# A nanobody against a winged helix-turn-helix domain

The starting design is a nanobody that lays its three binding loops, CDR1 to CDR3, across the helices of a winged helix-turn-helix domain-containing protein from Candidatus Firestonebacteria.

Target sequence, possibly one domain of the protein: MIQEFLSSPGKIWTYLREHGESSVYKMKKDLSMTDSMLYIGIGWLAKEGKLDIRRDDGSLKVRLIQ

Starting nanobody: QVQLQESGGGLVQPGGSLRLSCAASGSIDIILVSGWYRQAPGKQREQVATIYSDGDTKYADSVKGRFTISRDNAKNTVYLQMNSLKPEDTAVYYCNAFLFERGRGLEESWGQGTQVTVSS

Backbone model:
Amino acid sequence: MIQEFLSSPGKIWTYLREHGESSVYKMKKDLSMTDSMLYIGIGWLAKEGKLDIRRDDGSLKVRLIQ
Amino acid sequence: QVQLQESGGGLVQPGGSLRLSCAASGSIDIILVSGWYRQAPGKQREQVATIYSDGDTKYADSVKGRFTISRDNAKNTVYLQMNSLKPEDTAVYYCNAFLFERGRGLEESWGQGTQVTVSS
């Protein structure tokens, strides 16, 4: 269980580096992640100060903080 | 601070093989993703091969079937086996990692690069 969640932060980080700011909905689709894997990975990156999360017209947007 | 050191570059004839190594040193708790990028003269740096903490890999289309990324977690080392090399593979190859460094948190690191030249 925990081992599969360890992979999501790196995949999310790589995605955002390649695509820039992205909606959570698009990332979930493109990365083929469950909600649990996606939000745990986002939470880890956010806790480490690597993400900014904002709400844009009913959707959540995520970007890397450099 | 974590340092990445590439090795294994050089001059090789078309059709030949090379194996690149990237050794990470420093206080590393976990490597979340690592891999190889390359940059040819006059071109933008491009992704070549990536390996994630769960072992998943991703390759550029131009190298699929010819290049294989692997890792040795005990040595914090990532390898790129390059077979059937073509002149178009000529570039500086850079190691890259996104990792958790003890005392610093999540950090991105880049190597200084190693030259690969494929020439007849």

Residues are numbered sequentially along each chain, not by an antibody scheme, and belong to the nanobody unless labelled as the target's. Val33 in CDR1 rests on target Gly10 and Trp13. In CDR2, Asp54 and Asp56 form salt bridges with target Lys11, and Lys58 with target Glu18. Framework Tyr37 and CDR3 Asn96 hydrogen-bond to target Arg17, while Phe98 covers target Trp13 and Leu45.

All structures and effects come from comparing computer-predicted complexes, not from measurement. Each mutant is judged against the parent, the best design so far.

## The contact faces of CDR2 and CDR3

The first mutant combines p.Tyr52Phe and p.Ser53Tyr in CDR2 with p.Leu106Gln and p.Glu108Asp in CDR3. The modelled interface improves, and this becomes the parent. Phe52 keeps target Gly10 and Lys11 and adds Thr14. Tyr53 trades serine's hydrogen bond to the target Leu6 backbone for packing against target Gln3, Leu6 and Ser7. Gln106 retains the contacts with target Glu48 and Lys50, adding Leu45 and a hydrogen bond to the Trp44 backbone. Asp108 preserves the salt bridge to target Arg17. Broader coverage may explain the gain, but no mutation can be credited alone.

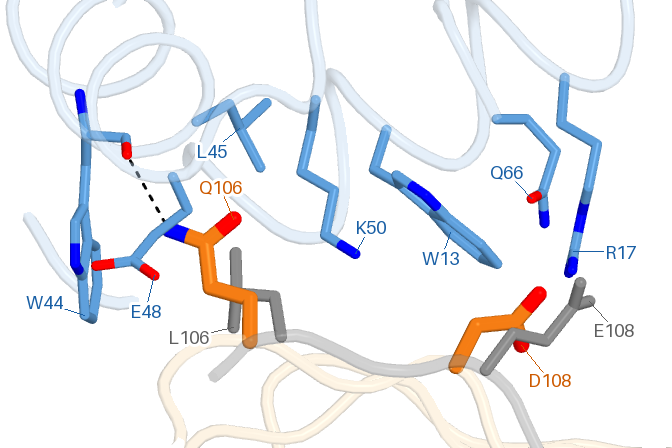
Mutations p.Leu106Gln and p.Glu108Asp near target Trp13, Arg17, Trp44, Leu45, Glu48 and Lys50, with old side chains gray, new ones orange and target residues blue. Throughout, dashed lines are the polar contacts of just the one model drawn; only those that persist from model to model count as bonds in the text.

Together, p.Tyr53Leu, p.Asn96Trp, p.Phe98Gly and p.Asp108Leu are predicted to be severely damaging. The mutant has no reliable docking position. It replaces two polar partners of target Arg17 with hydrophobic residues and removes the rings lying on target Leu6 and Trp13, any of which could matter.

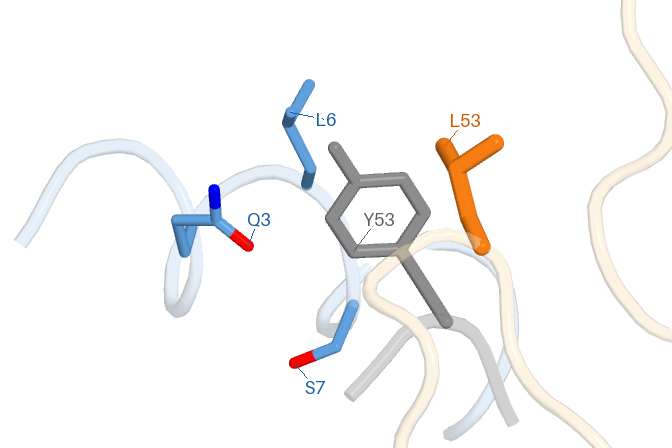
The p.Tyr53Leu site beside target Gln3, Leu6 and Ser7.

## CDR1 and the CDR3 loop

With p.Ile30Tyr in CDR1, predicted affinity is higher, and the mutation is kept. Both side chains touch target Leu6, but a broad ring may cover that hydrophobic residue better. The gain comes although the salt bridge from Asp108 to target Arg17 drops out of this model.

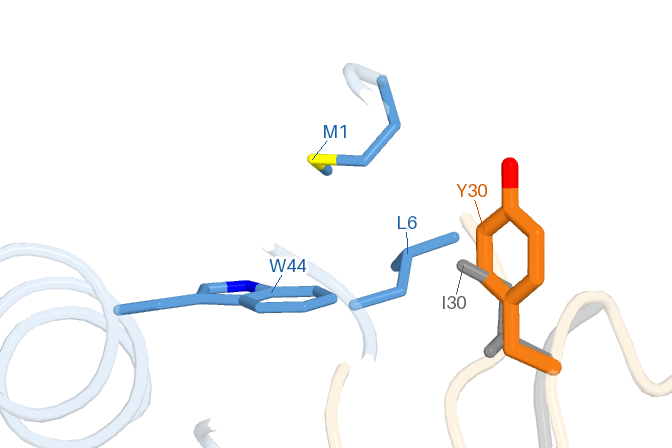
Position 30 with p.Ile30Tyr, near target Met1, Leu6 and Trp44.

The CDR3 mutant p.Arg104Tyr outperforms its parent in silico and replaces it. Neither the charged arginine nor the neutral tyrosine has a lasting contact with the target, so the contacts leave this result unexplained.

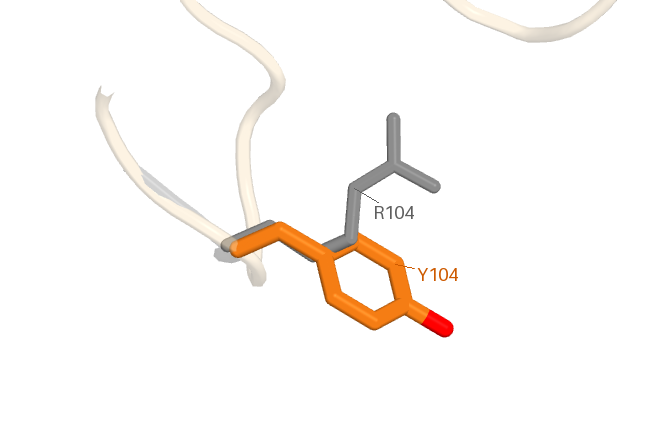
The p.Arg104Tyr site, with no target residue close enough to draw.

The modelled interface deteriorates with p.Gln106Gly, which is dropped. Glycine keeps the backbone hydrogen bonds to target Glu48 and Lys50 but has no side chain to rest on target Trp44, Leu45 and Glu48. Phe100 picks up target Glu48, while Leu32 loses target Pro9. Backbone bonding apparently provides only part of this position's value.

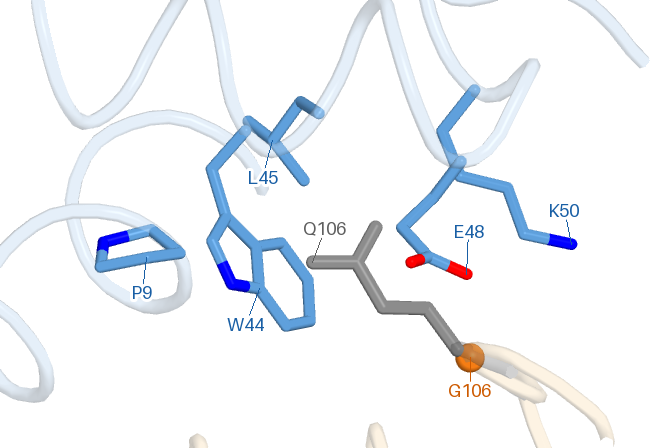
Mutation p.Gln106Gly among target Pro9, Trp44, Leu45, Glu48 and Lys50.

## The patches around target Leu6 and Trp44

A mutant carrying p.Tyr30Arg and p.Leu32Phe in CDR1, plus p.Phe52Met and p.Tyr53Arg in CDR2, underperforms badly in silico and is set aside. Its placement is too uncertain to read new contacts. In the parent, both tyrosines touch target Leu6, Leu32 meets target Pro9 and Trp44, and Phe52 lies over target Gly10. Two positive charges beside a leucine are a plausible liability.

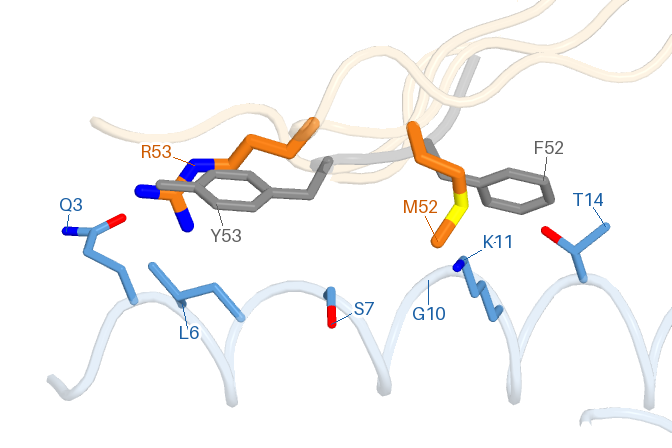
Mutations p.Tyr53Arg and p.Phe52Met, laid onto the parent's pose, near target Gln3, Leu6, Ser7, Gly10, Lys11 and Thr14.

Combining p.Tyr30Phe, p.Asp56Gly, p.Asn96Asp and p.Phe100Leu makes predicted affinity much lower, so the parent stays. No dependable complex emerges. Position 30 remains aromatic, but the mutant gives up a salt bridge to target Lys11, charges a hydrogen-bond partner of target Arg17 and removes a ring from target Trp44. These effects cannot be separated.

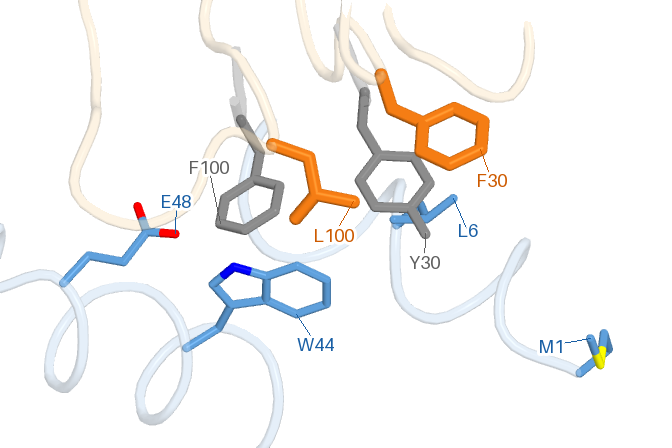
Mutations p.Tyr30Phe and p.Phe100Leu, with target Met1, Leu6, Trp44 and Glu48.

On its own, p.Arg102Ser in CDR3 is predicted to be highly damaging and is not retained. Neither residue holds on to the target. However, Phe100 and Gln106 both lose target Trp44, and Leu32 loses target Pro9, suggesting an indirect effect on how the loops sit in this parent.

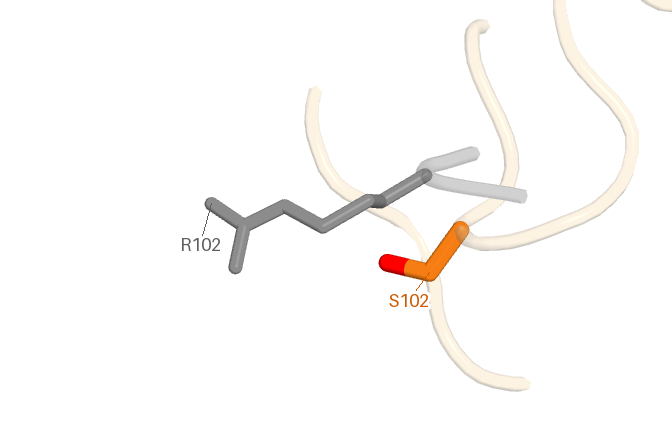
The p.Arg102Ser site, with no target residue within drawing range.

The set p.Leu32Ser, p.Tyr53Val, p.Phe98Tyr and p.Asp108Ser underperforms in silico and is discarded. Ser32 exchanges packing on target Pro9 and Trp44 for hydrogen bonds to the backbone of target Leu6 and Gly10. Val53 loses the bond to target Gln3, Tyr98 gains one to target Lys50, and Ser108 leaves target Trp13. Gln106 also loses target Trp44 and Glu48. The new hydrogen bonds, including others from Tyr30 and Asp54, seem not to repay the lost packing.

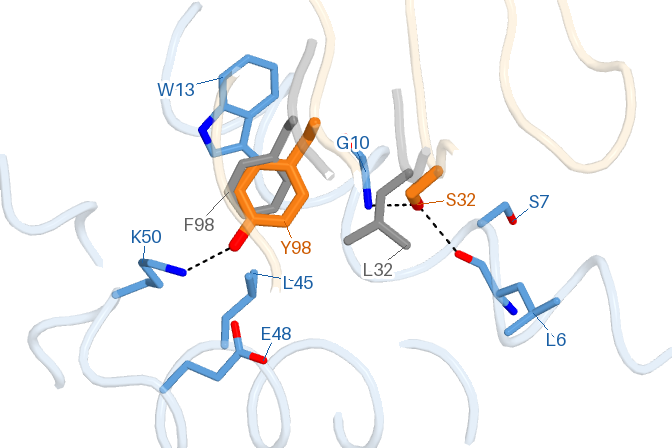
Mutations p.Phe98Tyr and p.Leu32Ser, with target Leu6, Gly10, Trp13, Leu45 and Lys50.

## Loop positions bordering the interface

Mutation p.Glu107Gln in CDR3 is predicted to be advantageous and joins the parent. It removes a negative charge while keeping the side chain's size. Neither residue consistently touches the target, so no direct interaction accounts for the gain.

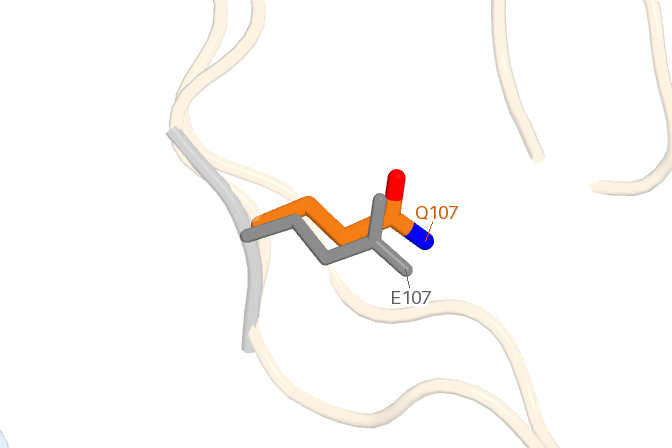
Position 107 with p.Glu107Gln, where no target residue is near enough to show.

For p.Asp29Ser in CDR1, predicted affinity is lower, and aspartate stays. This also removes a negative charge from a position without stable target contact. The cause is unclear, but neutralizing acids is evidently no general rule.

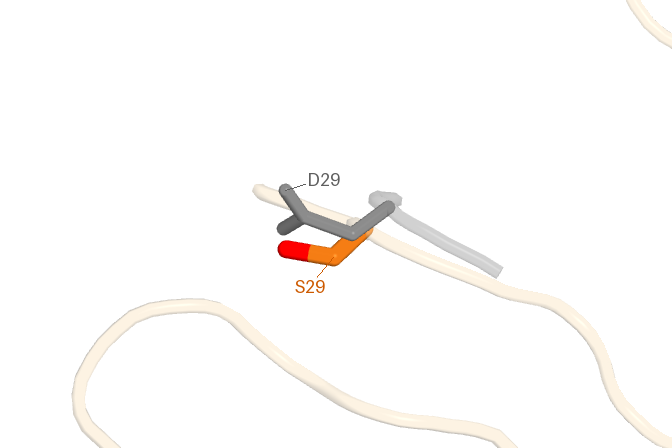
The p.Asp29Ser site, with no target residue close enough to include.

In CDR2, p.Gly55Asp is predicted to be tolerated, with essentially no change, and the parent keeps glycine. Although it lies between the two aspartates that bridge to target Lys11, the added acid finds no regular partner, and glycine has none either.

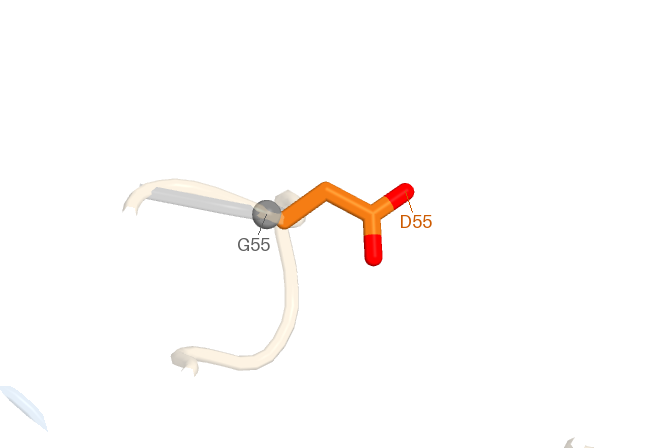
Mutation p.Gly55Asp, with no target residue near enough to draw.

## The aromatic side chains and their neighbours

With p.Phe52Val, p.Asn96Leu, p.Phe98Leu and p.Phe100Leu, the modelled interface deteriorates sharply, and none is kept. The model cannot place this mutant with confidence. Smaller aliphatic groups replace rings that covered target Gly10, Trp13, Trp44 and Leu45, and leucine cannot reproduce Asn96's side-chain hydrogen bond to target Arg17. Hydrophobicity alone may not be enough.

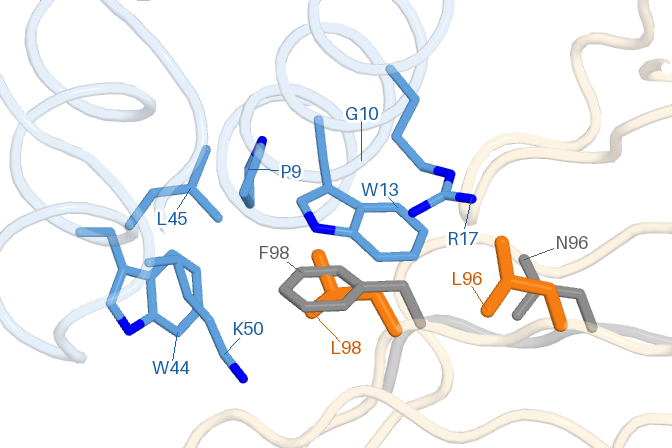
Mutations p.Phe98Leu and p.Asn96Leu near target Trp13, Arg17, Trp44 and Leu45.

The combination p.Tyr30Arg, p.Leu32Val, p.Asp56Tyr and p.Phe98Ala falls far below the parent in predicted affinity and is dropped. Again the binding geometry is unresolved. The mutations put charge beside target Leu6, shorten the side chains on target Trp44 and Trp13, and remove an acid from target Lys11, leaving several possible causes.

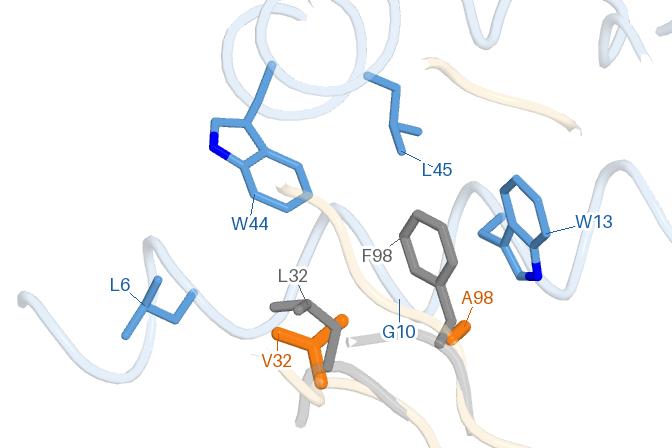
Mutations p.Leu32Val and p.Phe98Ala, laid onto the parent's pose, with target Leu6, Gly10, Trp13, Trp44 and Leu45.

Taken alone, p.Tyr30Arg underperforms heavily in silico, so tyrosine remains. Arginine still touches target Leu6, but Leu32 loses target Trp44, and Gln106 loses target Trp44 and Leu45. New CDR3 contacts with target Glu48 and Lys50 do not compensate. A flexible, charged chain seems a poor substitute for the ring, and it may have contributed to both earlier losses that included it.

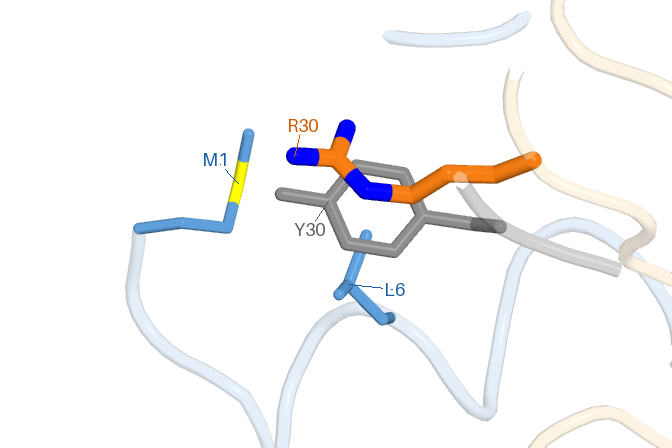
Mutation p.Tyr30Arg beside target Met1 and Leu6.

A mutant with p.Leu32Phe, p.Phe98Tyr, p.Phe100Gly and p.Asp108Thr has much lower predicted affinity and is rejected. Phe32 adds target Pro9 and Tyr98 hydrogen-bonds to target Glu48, but positions 98, 100 and 106 all lose target Trp44. Target Arg17 loses its bonds to positions 96 and 108. New backbone bonds from Gly105 to target Glu48 and Lys50 suggest that CDR3 settles differently.

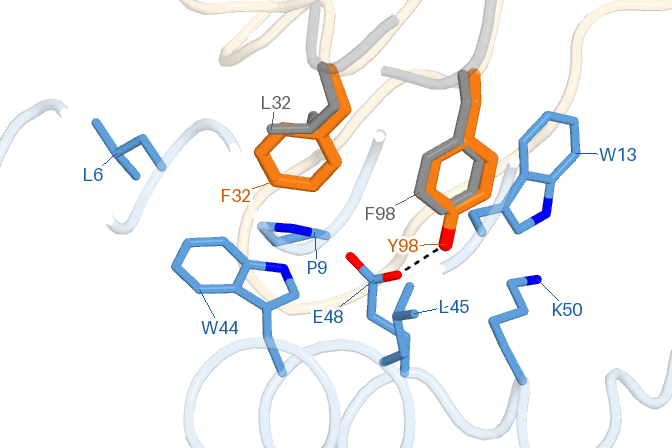
Mutations p.Phe98Tyr and p.Leu32Phe, with target Pro9, Trp13, Trp44, Leu45 and Glu48.

The modelled interface improves with p.Tyr30Trp, p.Glu101Ser, p.Arg102Ser and p.Gly103Leu, and all four pass into the parent. Trp30 keeps an aromatic surface on target Leu6, while the three CDR3 positions lack persistent target contacts before and after. The contacts do not reveal which mutation helps. Notably, p.Arg102Ser was highly damaging alone in an earlier parent, so its effect appears to depend on the surrounding sequence.

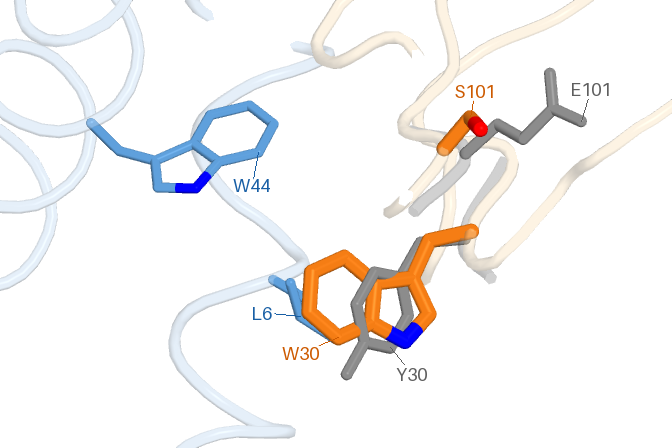
Mutations p.Tyr30Trp and p.Glu101Ser, with target Leu6 and Trp44.

Mutation p.Gly105Asn in CDR3 is predicted to be very damaging, and glycine is retained. Asparagine rests against target Glu48, which glycine only grazes, and Tyr37 gains packing on target Arg17. Added contact does not explain a loss; perhaps the loop needs a backbone conformation that glycine adopts more easily.

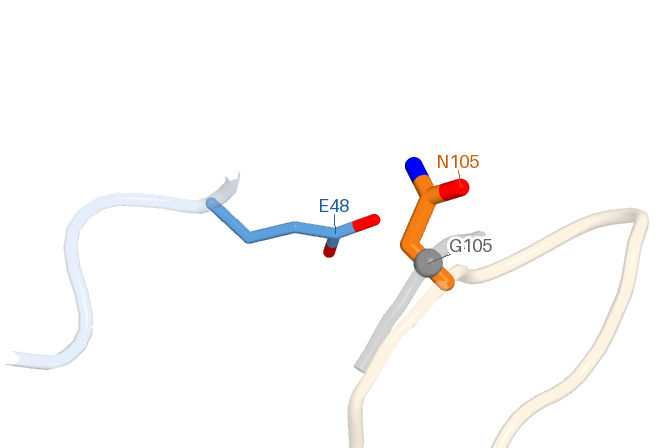
Mutation p.Gly105Asn next to target Glu48.

Introduced singly, p.Phe98Tyr makes the modelled interface deteriorate greatly, so phenylalanine stays. The ring still covers target Trp13 and Leu45. Elsewhere, Leu32 loses target Trp44 and Tyr53 loses target Ser7, while Trp30 gains target Trp44 and Val33 gains target Trp13. The hydroxyl may fit this hydrophobic site poorly, consistent with the two weaker combinations containing Tyr98, even though it found hydrogen bonds there.

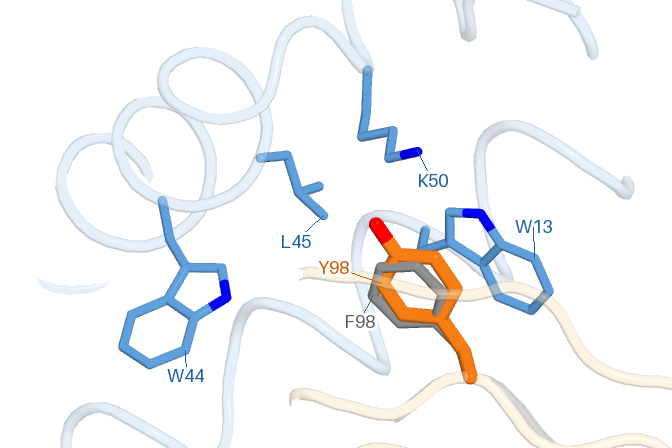
Mutation p.Phe98Tyr among target Trp13, Trp44, Leu45 and Lys50.

## What this target asks of a binder

The best design is the parent that acquired Trp30, Ser101, Ser102 and Leu103. It also carries Phe52, Tyr53, Tyr104, Gln106, Gln107 and Asp108 from earlier mutants. It far outperforms the starting design in silico, and its interface is predicted with confidence.

Final nanobody: QVQLQESGGGLVQPGGSLRLSCAASGSIDWILVSGWYRQAPGKQREQVATIFYDGDTKYADSVKGRFTISRDNAKNTVYLQMNSLKPEDTAVYYCNAFLFSSLYGQQDSWGQGTQVTVSS

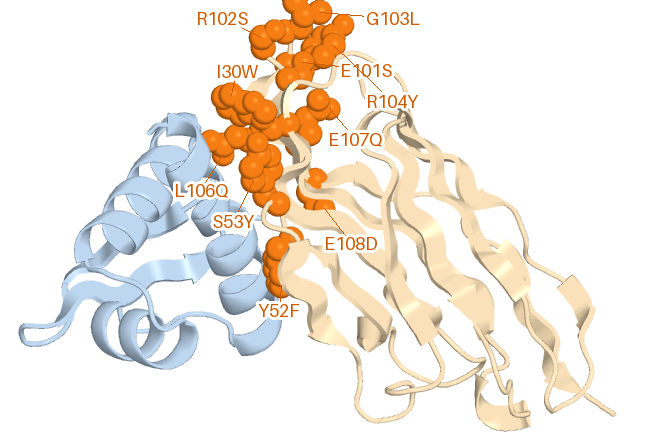
The final complex, with the target pale blue, the nanobody pale orange and side chains that differ from the start as orange spheres.

The predictions favor an aromatic residue at position 30 against target Leu6, phenylalanine at 98 over target Trp13 and Leu45, and glutamine at 106, packing beside target Trp44 and Leu45 while its backbone bonds to target Glu48 and Lys50. Single mutations support each choice. Phe52 and Tyr53 along the target's Leu6 to Thr14 stretch, and Leu32 and Phe100 on target Trp44, complete the packing, although they were varied only in groups.

The favored models surround this core with complementary polar groups: Asp54 and Asp56 for target Lys11, Lys58 for target Glu18, and Tyr37, Asn96 and Asp108 for target Arg17. Without direct contact, Asp29, Tyr104 and Gln107 are also preferred. The predictions argue against arginine at 30, a hydroxyl on the ring at 98, asparagine in place of Gly105, removal of the side chain at 106, and combinations that strip aromatic packing and polar partners together.